# Fitting a nanobody to a helix and strand surface

This site posed a mixed chemical problem: one set of nanobody loops had to cover hydrophobic side chains on helices while satisfying polar groups and opposite charges on the neighbouring strands. The target was a UPF0236 family transposase-like protein from the Terrabacteria group.

Target sequence: MDSIVTDLVEVMKKETNFLARERAMMIFFTQLIATITQLAFQTLDEEICAQCKKEGFRVDRKSERTITFLFGPVTYVRRRMKNQANDIRYPLDEFLGIRKGLRYSSLVLRNAAQLGSNMVYRHVSQAIVCLTSWQMSHQNVQQLVVKTGE

Starting nanobody: QVQLVESGGGLVQAGGSLRLSCAASRRTILINVMAWFRQAPGKEREFVAKIFLGEDYPTYGDSVKGRFTISRDNAEYLVYLQMDSLKPEDTAVYYCAAAFANGSGTDESDYNYWGQGTQVTVSS

Folding the sequences together gives this model.
């Protein structure tokens, strides 16, 4: 706790104006959120996969995935589970509602599609840059809007 | 302020081995990933390997896969790089770096803390 606060104070002291300071604080909190979320996902993955083992699945391997949530990107490691019939599951991704092949959470997908129905994709991209600590190109917005509109 | 200290660099013959170590000056929950990068003279920093501190899941750059092994000490914030089958092309300053869990971890811009570096020289 004290080291987190000390690190934040240092971030705040480096900035010479209050707009830059708030932006730096937002970036710091996004980094903290990512780390805490990854640790929480690790615990959750262990619990969910323990239940999956009772259903006849075993750990096949671990793999890394990076997903951008509304609160920012998180890189985590989760288990791929396999049974004797060669059925494959990623129980953590299922629990989180993360779709195969996508780099964004379902909330981000929904919000991008909602914005894209009312504004030009370049404006959606600008809104994300302005209101979050991360970014999405207008091309990625277009892909997400098309995919979510299905 | 977290400071990273590398050790274990030196001169070695081609085909030899070295083990680098990196210690963080203090523990912090914010640091979730530690990595090794290297920089040869006149070149940009190159990703070598990374590992999550809370999860035994290493990742390697293509040029070192199969020859280098990254590992961590579960009891301490220590990270090691075991370098086997060394080649003259591995000659570089090796840097320890640490980051949060909000990026891919293979780009130097993802890392917030850096060590001073340790020289590794591989003679032919």
């Amino acid at each position: 706790m004290d080291s987190i606060v000390t690190d934040l104070v240092e971030v705040m002291k480096k900035e010479t104006n209050f707009l830059a300071r708030e932006r730096a604080m937002m970036i710091f909190f996004t980094q903290l959120i990512a780390t805490i979320t990854q640790l929480a996902f690790q615990t959750l993955d262990e619990e969910i996969c323990a239940q999956c083992k009772k259903e006849g699945f075993r750990v096949d391997r671990k793999s890394e995935r990076t997903i951008t949530f509304l609160f920012g990107p998180v890189t985590y490691v989760r288990r791929r589970m396999k049974n004797q019939a060669n059925d494959i599951r990623y129980p953590l991704d299922e629990f989180l509602g993360i779709r195969k092949g996508l780099r964004y959470s379902s909330l981000v997908l929904r919000n991008a599609a909602q914005l894209g129905s009312n504004m030009v994709y370049r404006h959606v991209s600008q809104a994300i840059v302005c209101l979050t600590s991360w970014q999405m190109s207008h091309q990625n917005v277009q892909q997400l809007v098309v995919k979510t509109g299905e | 302020q977290v400071q990273l200290v590398e050790s274990g660099g030196g001169l070695v013959q081609a085909g030899g081995s070295l083990r680098l170590s990196c210690a963080a000056s203090r523990r912090t929950i914010l640091i979730n990933v530690m990595a090794w990068f290297r920089q040869a003279p006149g070149k940009e920093r190159e990703f070598v390997a990374k590992i999550f501190l809370g999860e035994d899941y290493p990742t390697y750059g293509d040029s070192v896969k199969g020859r280098f092994t990254i590992s961590r000490d579960n009891a301490e914030y220590l990270v090691y790089l075991q370098m086997d089958s060394l080649k003259p092309e591995d000659t570089a300053v090796y840097y320890c770096a640490a980051a949060f869990a909000n990026g891919s971890g293979t780009d130097e811009s993802d890392y917030n803390y850096w060590g001073q570096g340790t020289q590794v020289t591989v003679s032919s």

All structures and outcomes here were computed predictions, not measurements. Each mutant was made from the best design so far, called the template. Numbering is sequential along each chain and follows no antibody scheme.

## Thr28→Val and Ala101→Leu

Thr28 in CDR1 grazed target Asp7. Ala101 in CDR3 sat against target Ala34 and Gln38 and shared a backbone hydrogen bond with Thr75. Predicted affinity fell sharply relative to the template. The mutant could not be placed reliably, but leucine may have been too bulky for so close an approach.

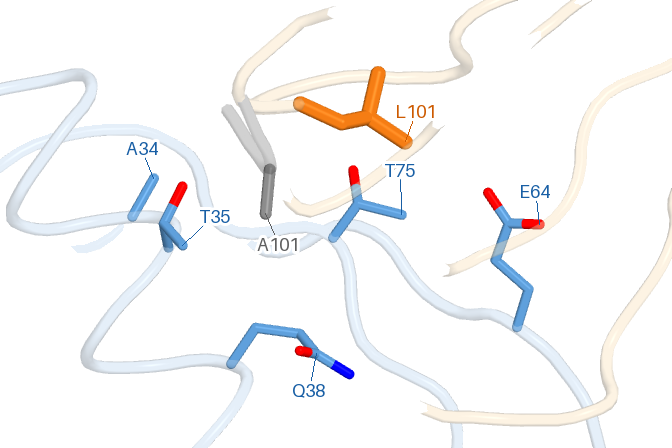
Ala101→Leu overlaid on the starting pose, with the old side chain gray, the new one orange, and target residues including Ala34, Gln38 and Thr75 blue. Throughout, dashed lines are the polar contacts of just the one model drawn; the text counts only contacts that most of the models share.

## Gly54→Arg, Tyr57→Phe, Ser104→Arg and Asn112→Tyr

In CDR2, the Gly54 backbone hydrogen-bonded to target Gln42, and Tyr57 lay across target Lys62, Ser63, Glu64 and Val77. Ser104 and Asn112 in CDR3 made only glancing contacts. This mutant likely ranked above the template as a binder, and replaced it.

Arg54 kept the backbone bond, reached target Leu39 and hydrogen-bonded to Gln38. Arg104 met target Thr66, Phe57 lost tyrosine's contacts with target Glu64, and Tyr112 found no stable partner. The arginines' reach may have helped, though no mutation was isolated.

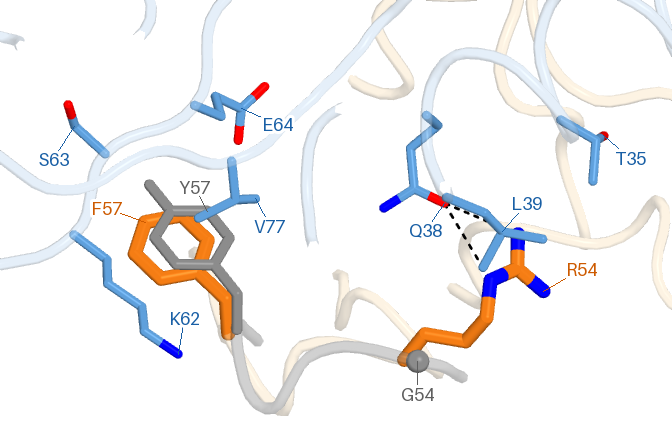
Tyr57→Phe and Gly54→Arg with target Gln38, Leu39, Lys62 and Glu64.

## Ile29→Val and Phe100→Asn

Ile29 in CDR1 touched target Leu39, and Phe100 in CDR3 leaned on target Gln31. In short, binding was likely worse. Val29 met target Ile4 and Thr35 instead, Asn100 bonded to the backbone of target Gln31, and binder Asn102 lost some packing. Two smaller side chains probably buried less nonpolar surface.

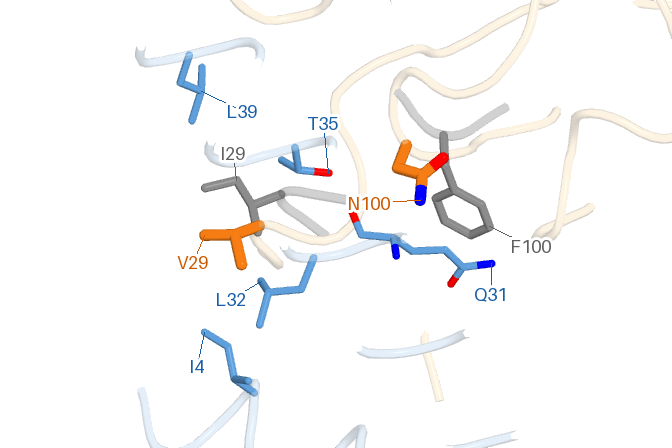
Ile29→Val and Phe100→Asn with target Ile4, Gln31, Thr35 and Leu39.

## Thr28→Ser and Asn32→Ser

In this template's CDR1, Thr28 had no consistent partner and Asn32 brushed target Gln38 and Thr75. Swapping in two serines gave a stronger predicted binder, which became the template. Ser28 skimmed target Asp7, while Ser32 hydrogen-bonded to target Gln38, perhaps because a short hydroxyl fitted better than an amide.

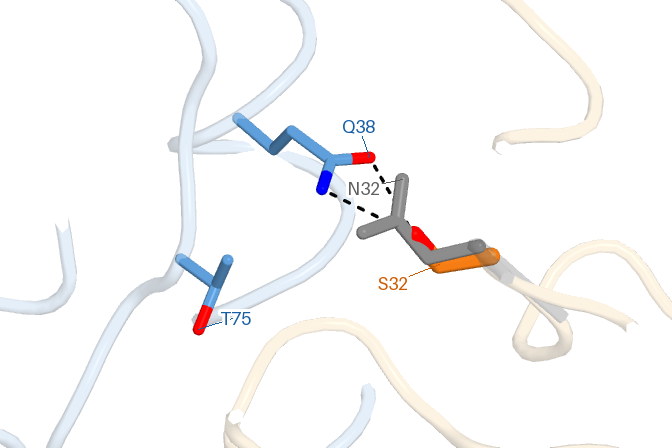
Asn32→Ser with target Gln38 and Thr75.

## Ser28→Asp, Lys50→Tyr, Phe57→Tyr and Thr59→Pro

Ser28 lay near target Asp7. In CDR2, Lys50 formed a salt bridge with target Glu64, which binder Phe57 covered and Thr59 grazed. Modelled binding weakened greatly, and no trustworthy arrangement emerged. Losing the salt bridge, placing an acid beside target Asp7 and constraining the backbone with proline were all plausible causes.

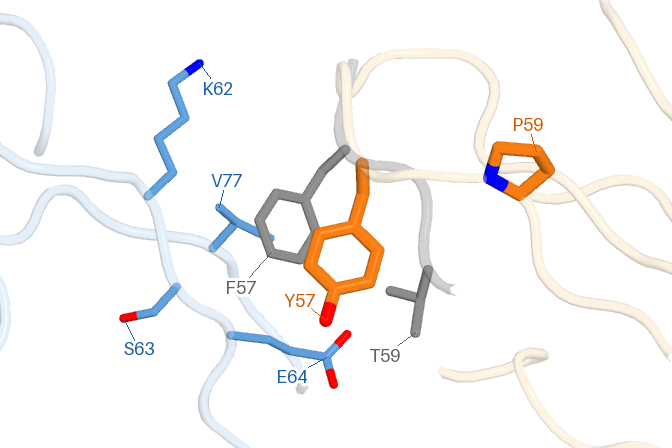
Phe57→Tyr and Thr59→Pro with target Lys62, Ser63, Glu64 and Val77.

## Leu30→Tyr, Phe52→Trp, Arg54→Tyr and Asn102→Lys

Leu30 in CDR1 nestled among target Phe28, Gln31 and Leu32, and Phe52 in CDR2 covered target Glu64, Thr75 and Val77. Arg54 engaged target Leu39 and Gln42, while Asn102 touched target Pro73. The mutant was likely far looser than the template.

Trp52 gained contacts, but backbone hydrogen bonds from binder positions 30, 54 and 101 disappeared, and Lys102 left target Pro73. The larger side chains may have propped the loops away from the surface.

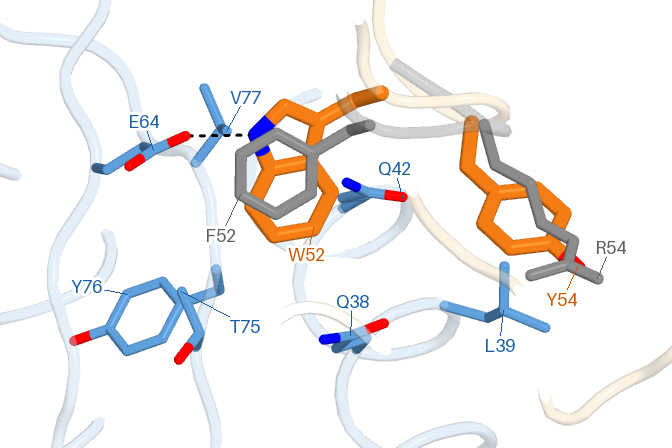
Phe52→Trp and Arg54→Tyr with target Leu39, Gln42, Glu64 and Thr75.

## Ile29→Phe and Gly103→Ser

Ile29 now touched only target Ile4, and the backbone of Gly103 in CDR3 bonded to target Thr75. Predicted affinity rose, and both mutations were carried forward. Phe29 spanned target Ile4, Leu32, Thr35, Ile36 and Leu39, while Ser103 preserved the backbone bond. The ring probably filled this hydrophobic patch better, although serine may also have steadied its loop.

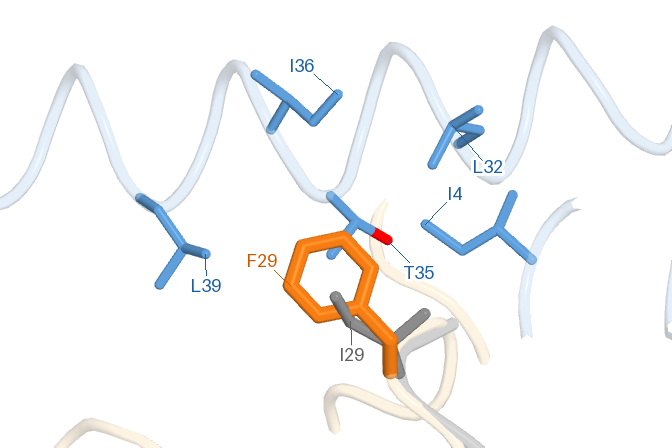
Ile29→Phe with target Ile4, Leu32, Thr35, Ile36 and Leu39.

## Glu55→Tyr and Phe100→Ile

Glu55 in CDR2 formed a salt bridge with target Lys62 and a hydrogen bond with Gln42. Phe100 rested on target Gln31. The mutant likely ranked far below the template. Ile100 kept that contact, and Tyr55 reached target Gln38 and Tyr76, but the salt bridge vanished, as did the bond from binder Leu30 to target Thr35. Extra packing apparently could not repay those losses.

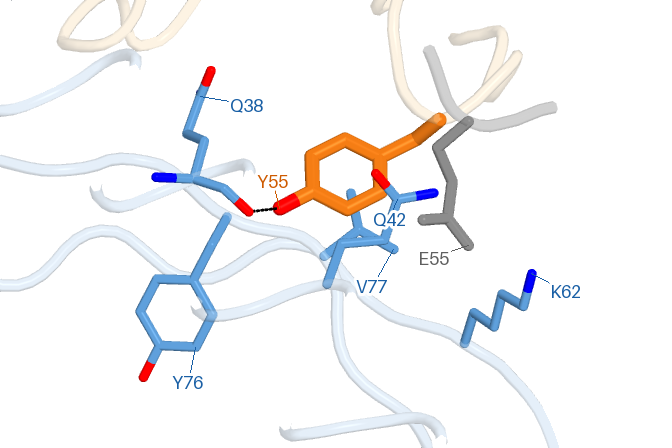
Glu55→Tyr with target Gln38, Gln42, Lys62 and Tyr76.

## Arg54→Ser and Phe57→Tyr

Arg54 lay against target Leu39, and Phe57 covered the target strands around Ser63. The upshot was likely worse binding. Tyr57 kept the same partners, whereas Ser54 bonded to target Gln42 but no longer reached Leu39, suggesting that length mattered at position 54.

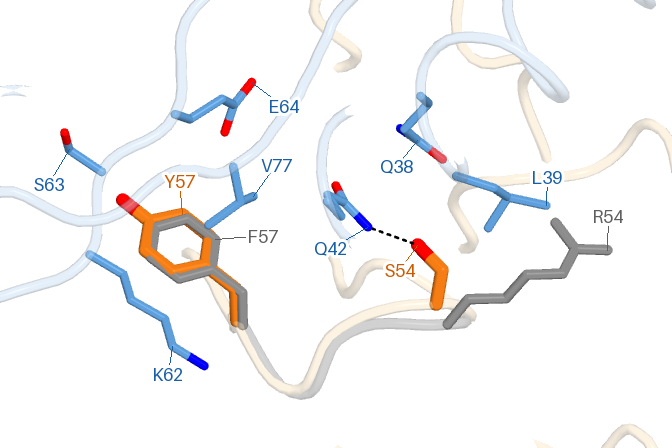
Phe57→Tyr and Arg54→Ser with target Leu39, Gln42, Ser63 and Val77.

## Lys50→Tyr and Glu55→Asp

Lys50 and Glu55 paired with target Glu64 and Lys62, respectively. Replacing them left a much weaker predicted binder. Tyr50 still hydrogen-bonded to target Glu64, and Asp55 to target Gln42, but both salt bridges were gone. Tyrosine lacked the charge, and aspartate presumably lacked the reach.

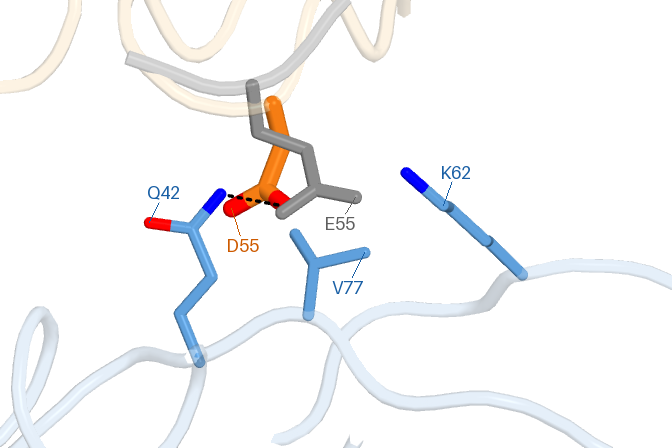
Glu55→Asp with target Gln42, Lys62 and Val77.

## Phe52→Thr and Phe100→Leu

Phe52 bridged target Glu64, Thr75 and Val77, and Phe100 contacted target Gln31. With these mutations, computed binding weakened severely. There was no dependable placement to inspect, but threonine was probably a poor substitute for a ring spanning the strands.

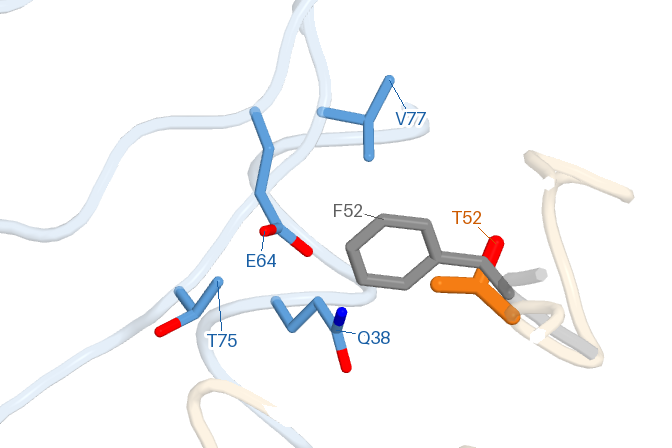
Phe52→Thr with target Gln38, Glu64, Thr75 and Val77.

## Arg26→Gly and Arg54→Asn

Arg26 in CDR1 made a salt bridge with target Asp7, while Arg54 contacted target Leu39 and Gln42. This binder was likely looser than the template. Gly26 lost the bridge, and Asn54 retained both partners. Lost charge, a more flexible CDR1 or the shorter side chain at 54 could each have contributed.

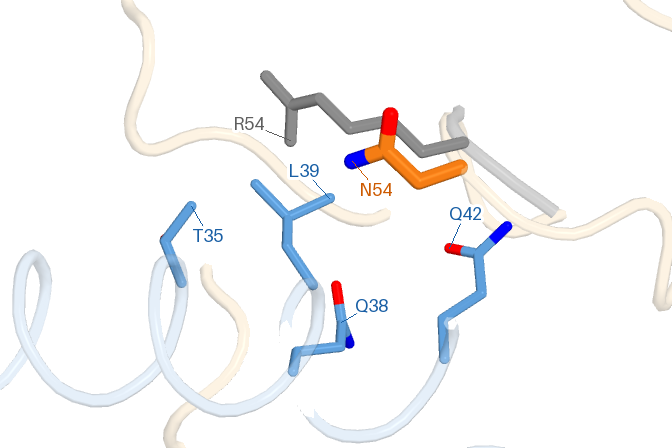
Arg54→Asn with target Thr35, Gln38, Leu39 and Gln42.

## Phe57→Tyr and Tyr112→Asn

Phe57 covered target Lys62, Ser63, Glu64 and Val77, while Tyr112 had no lasting contact. Predicted affinity stayed about level, and the template was kept. Neither reversion changed the contacts, suggesting that position 54 explained the earlier decline with Arg54→Ser and Phe57→Tyr.

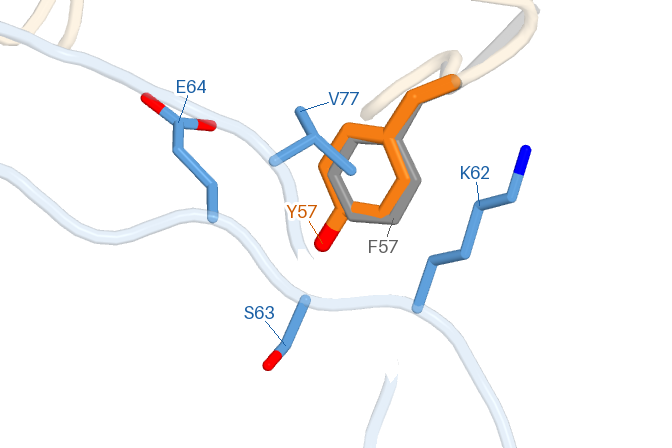
Phe57→Tyr with target Lys62, Ser63, Glu64 and Val77.

## Phe100→Met and Arg104→Lys

Phe100 touched target Gln31, and Arg104 lay on target Thr66, near the target's like-charged Arg103. The mutant likely ranked alongside the template, which stayed. Met100 and Lys104 kept the same packing partners, consistent with their broadly conserved chemistry.

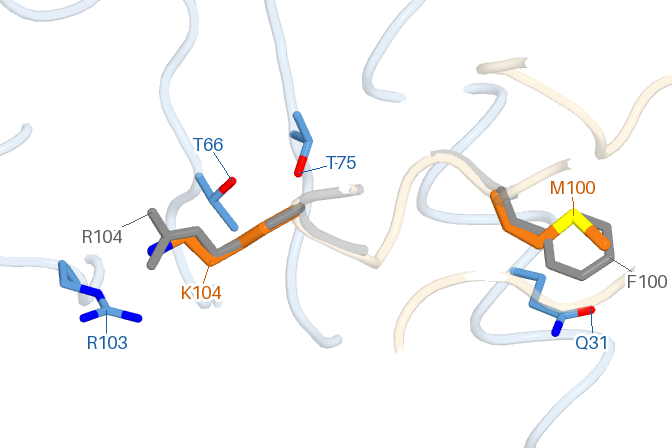
Arg104→Lys and Phe100→Met with target Gln31, Thr66 and Arg103.

## Phe52→Leu and Asn102→Leu

Phe52 sat over target Glu64, Thr75 and Val77, and Asn102 against target Gln31 and Pro73. In brief, binding was likely far worse. Leu52 retained only target Glu64, and binder Glu55 lost its bonds to target Gln42 and Lys62. CDR3 gained contacts, including Leu102 with target Thr30, so the likelier culprit was an unseated CDR2.

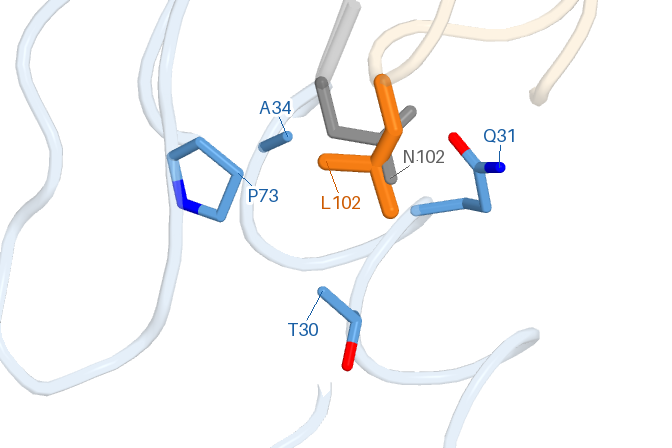
Asn102→Leu with target Thr30, Gln31, Ala34 and Pro73.

## Arg26→Gln and Tyr112→Phe

Arg26 paired with target Asp7, and Tyr112 had no regular partner. The swaps left a roughly equal predicted binder and were not adopted. Neither new residue held a target contact, so this salt bridge appeared dispensable.

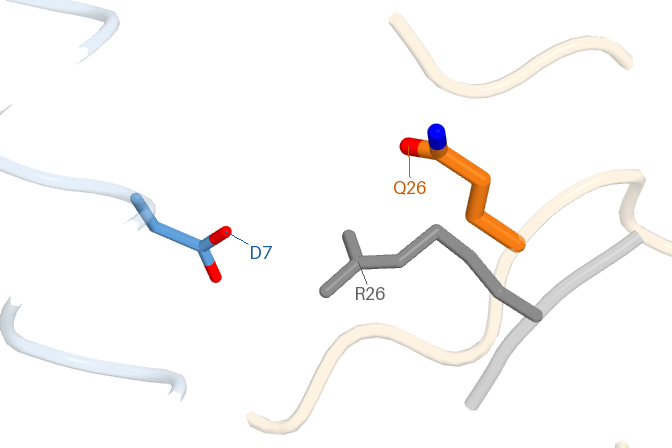
Arg26→Gln with target Asp7.

## What the predictions favored

The best design was the template established by Ile29→Phe and Gly103→Ser, which also carried Thr28→Ser, Asn32→Ser, Gly54→Arg, Tyr57→Phe, Ser104→Arg and Asn112→Tyr. It was predicted to bind far better than the starting nanobody.

Its sequence: QVQLVESGGGLVQAGGSLRLSCAASRRSFLISVMAWFRQAPGKEREFVAKIFLREDFPTYGDSVKGRFTISRDNAEYLVYLQMDSLKPEDTAVYYCAAAFANSRGTDESDYYYWGQGTQVTVSS

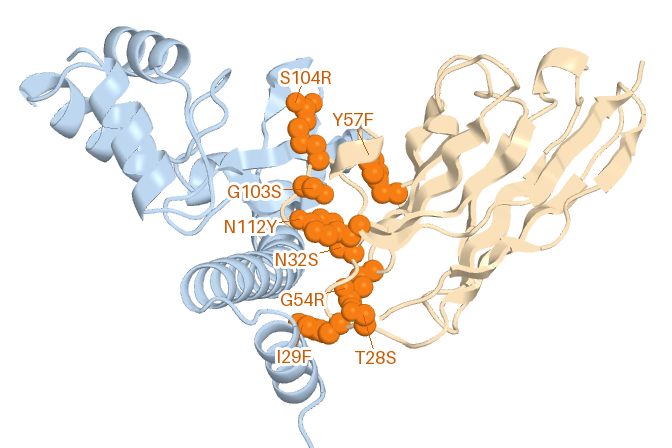
The whole complex, with the target pale blue, the binder pale orange and side chains that differ from the start as orange spheres.

Because mutations always came in groups, preferences at single positions remained inferences. Against the target's helices, the predictions favored a binder with hydrophobic Phe29 and Leu30, a small polar Ser32 and a long Arg54. Against the strands, they favored phenylalanine at 52, phenylalanine or tyrosine at 57, and Lys50 and Glu55 to pair with target Glu64 and Lys62. Small residues at binder positions 101 and 103 accompanied backbone bonds to target Thr75.

The binder tolerated Gln26, Met100, Lys104 and varied residues at 112. The predictions argued against resizing Phe52, shortening Arg54, breaking either CDR2 salt bridge, or adding bulk at 30 and 101, where the nanobody's backbone met the target.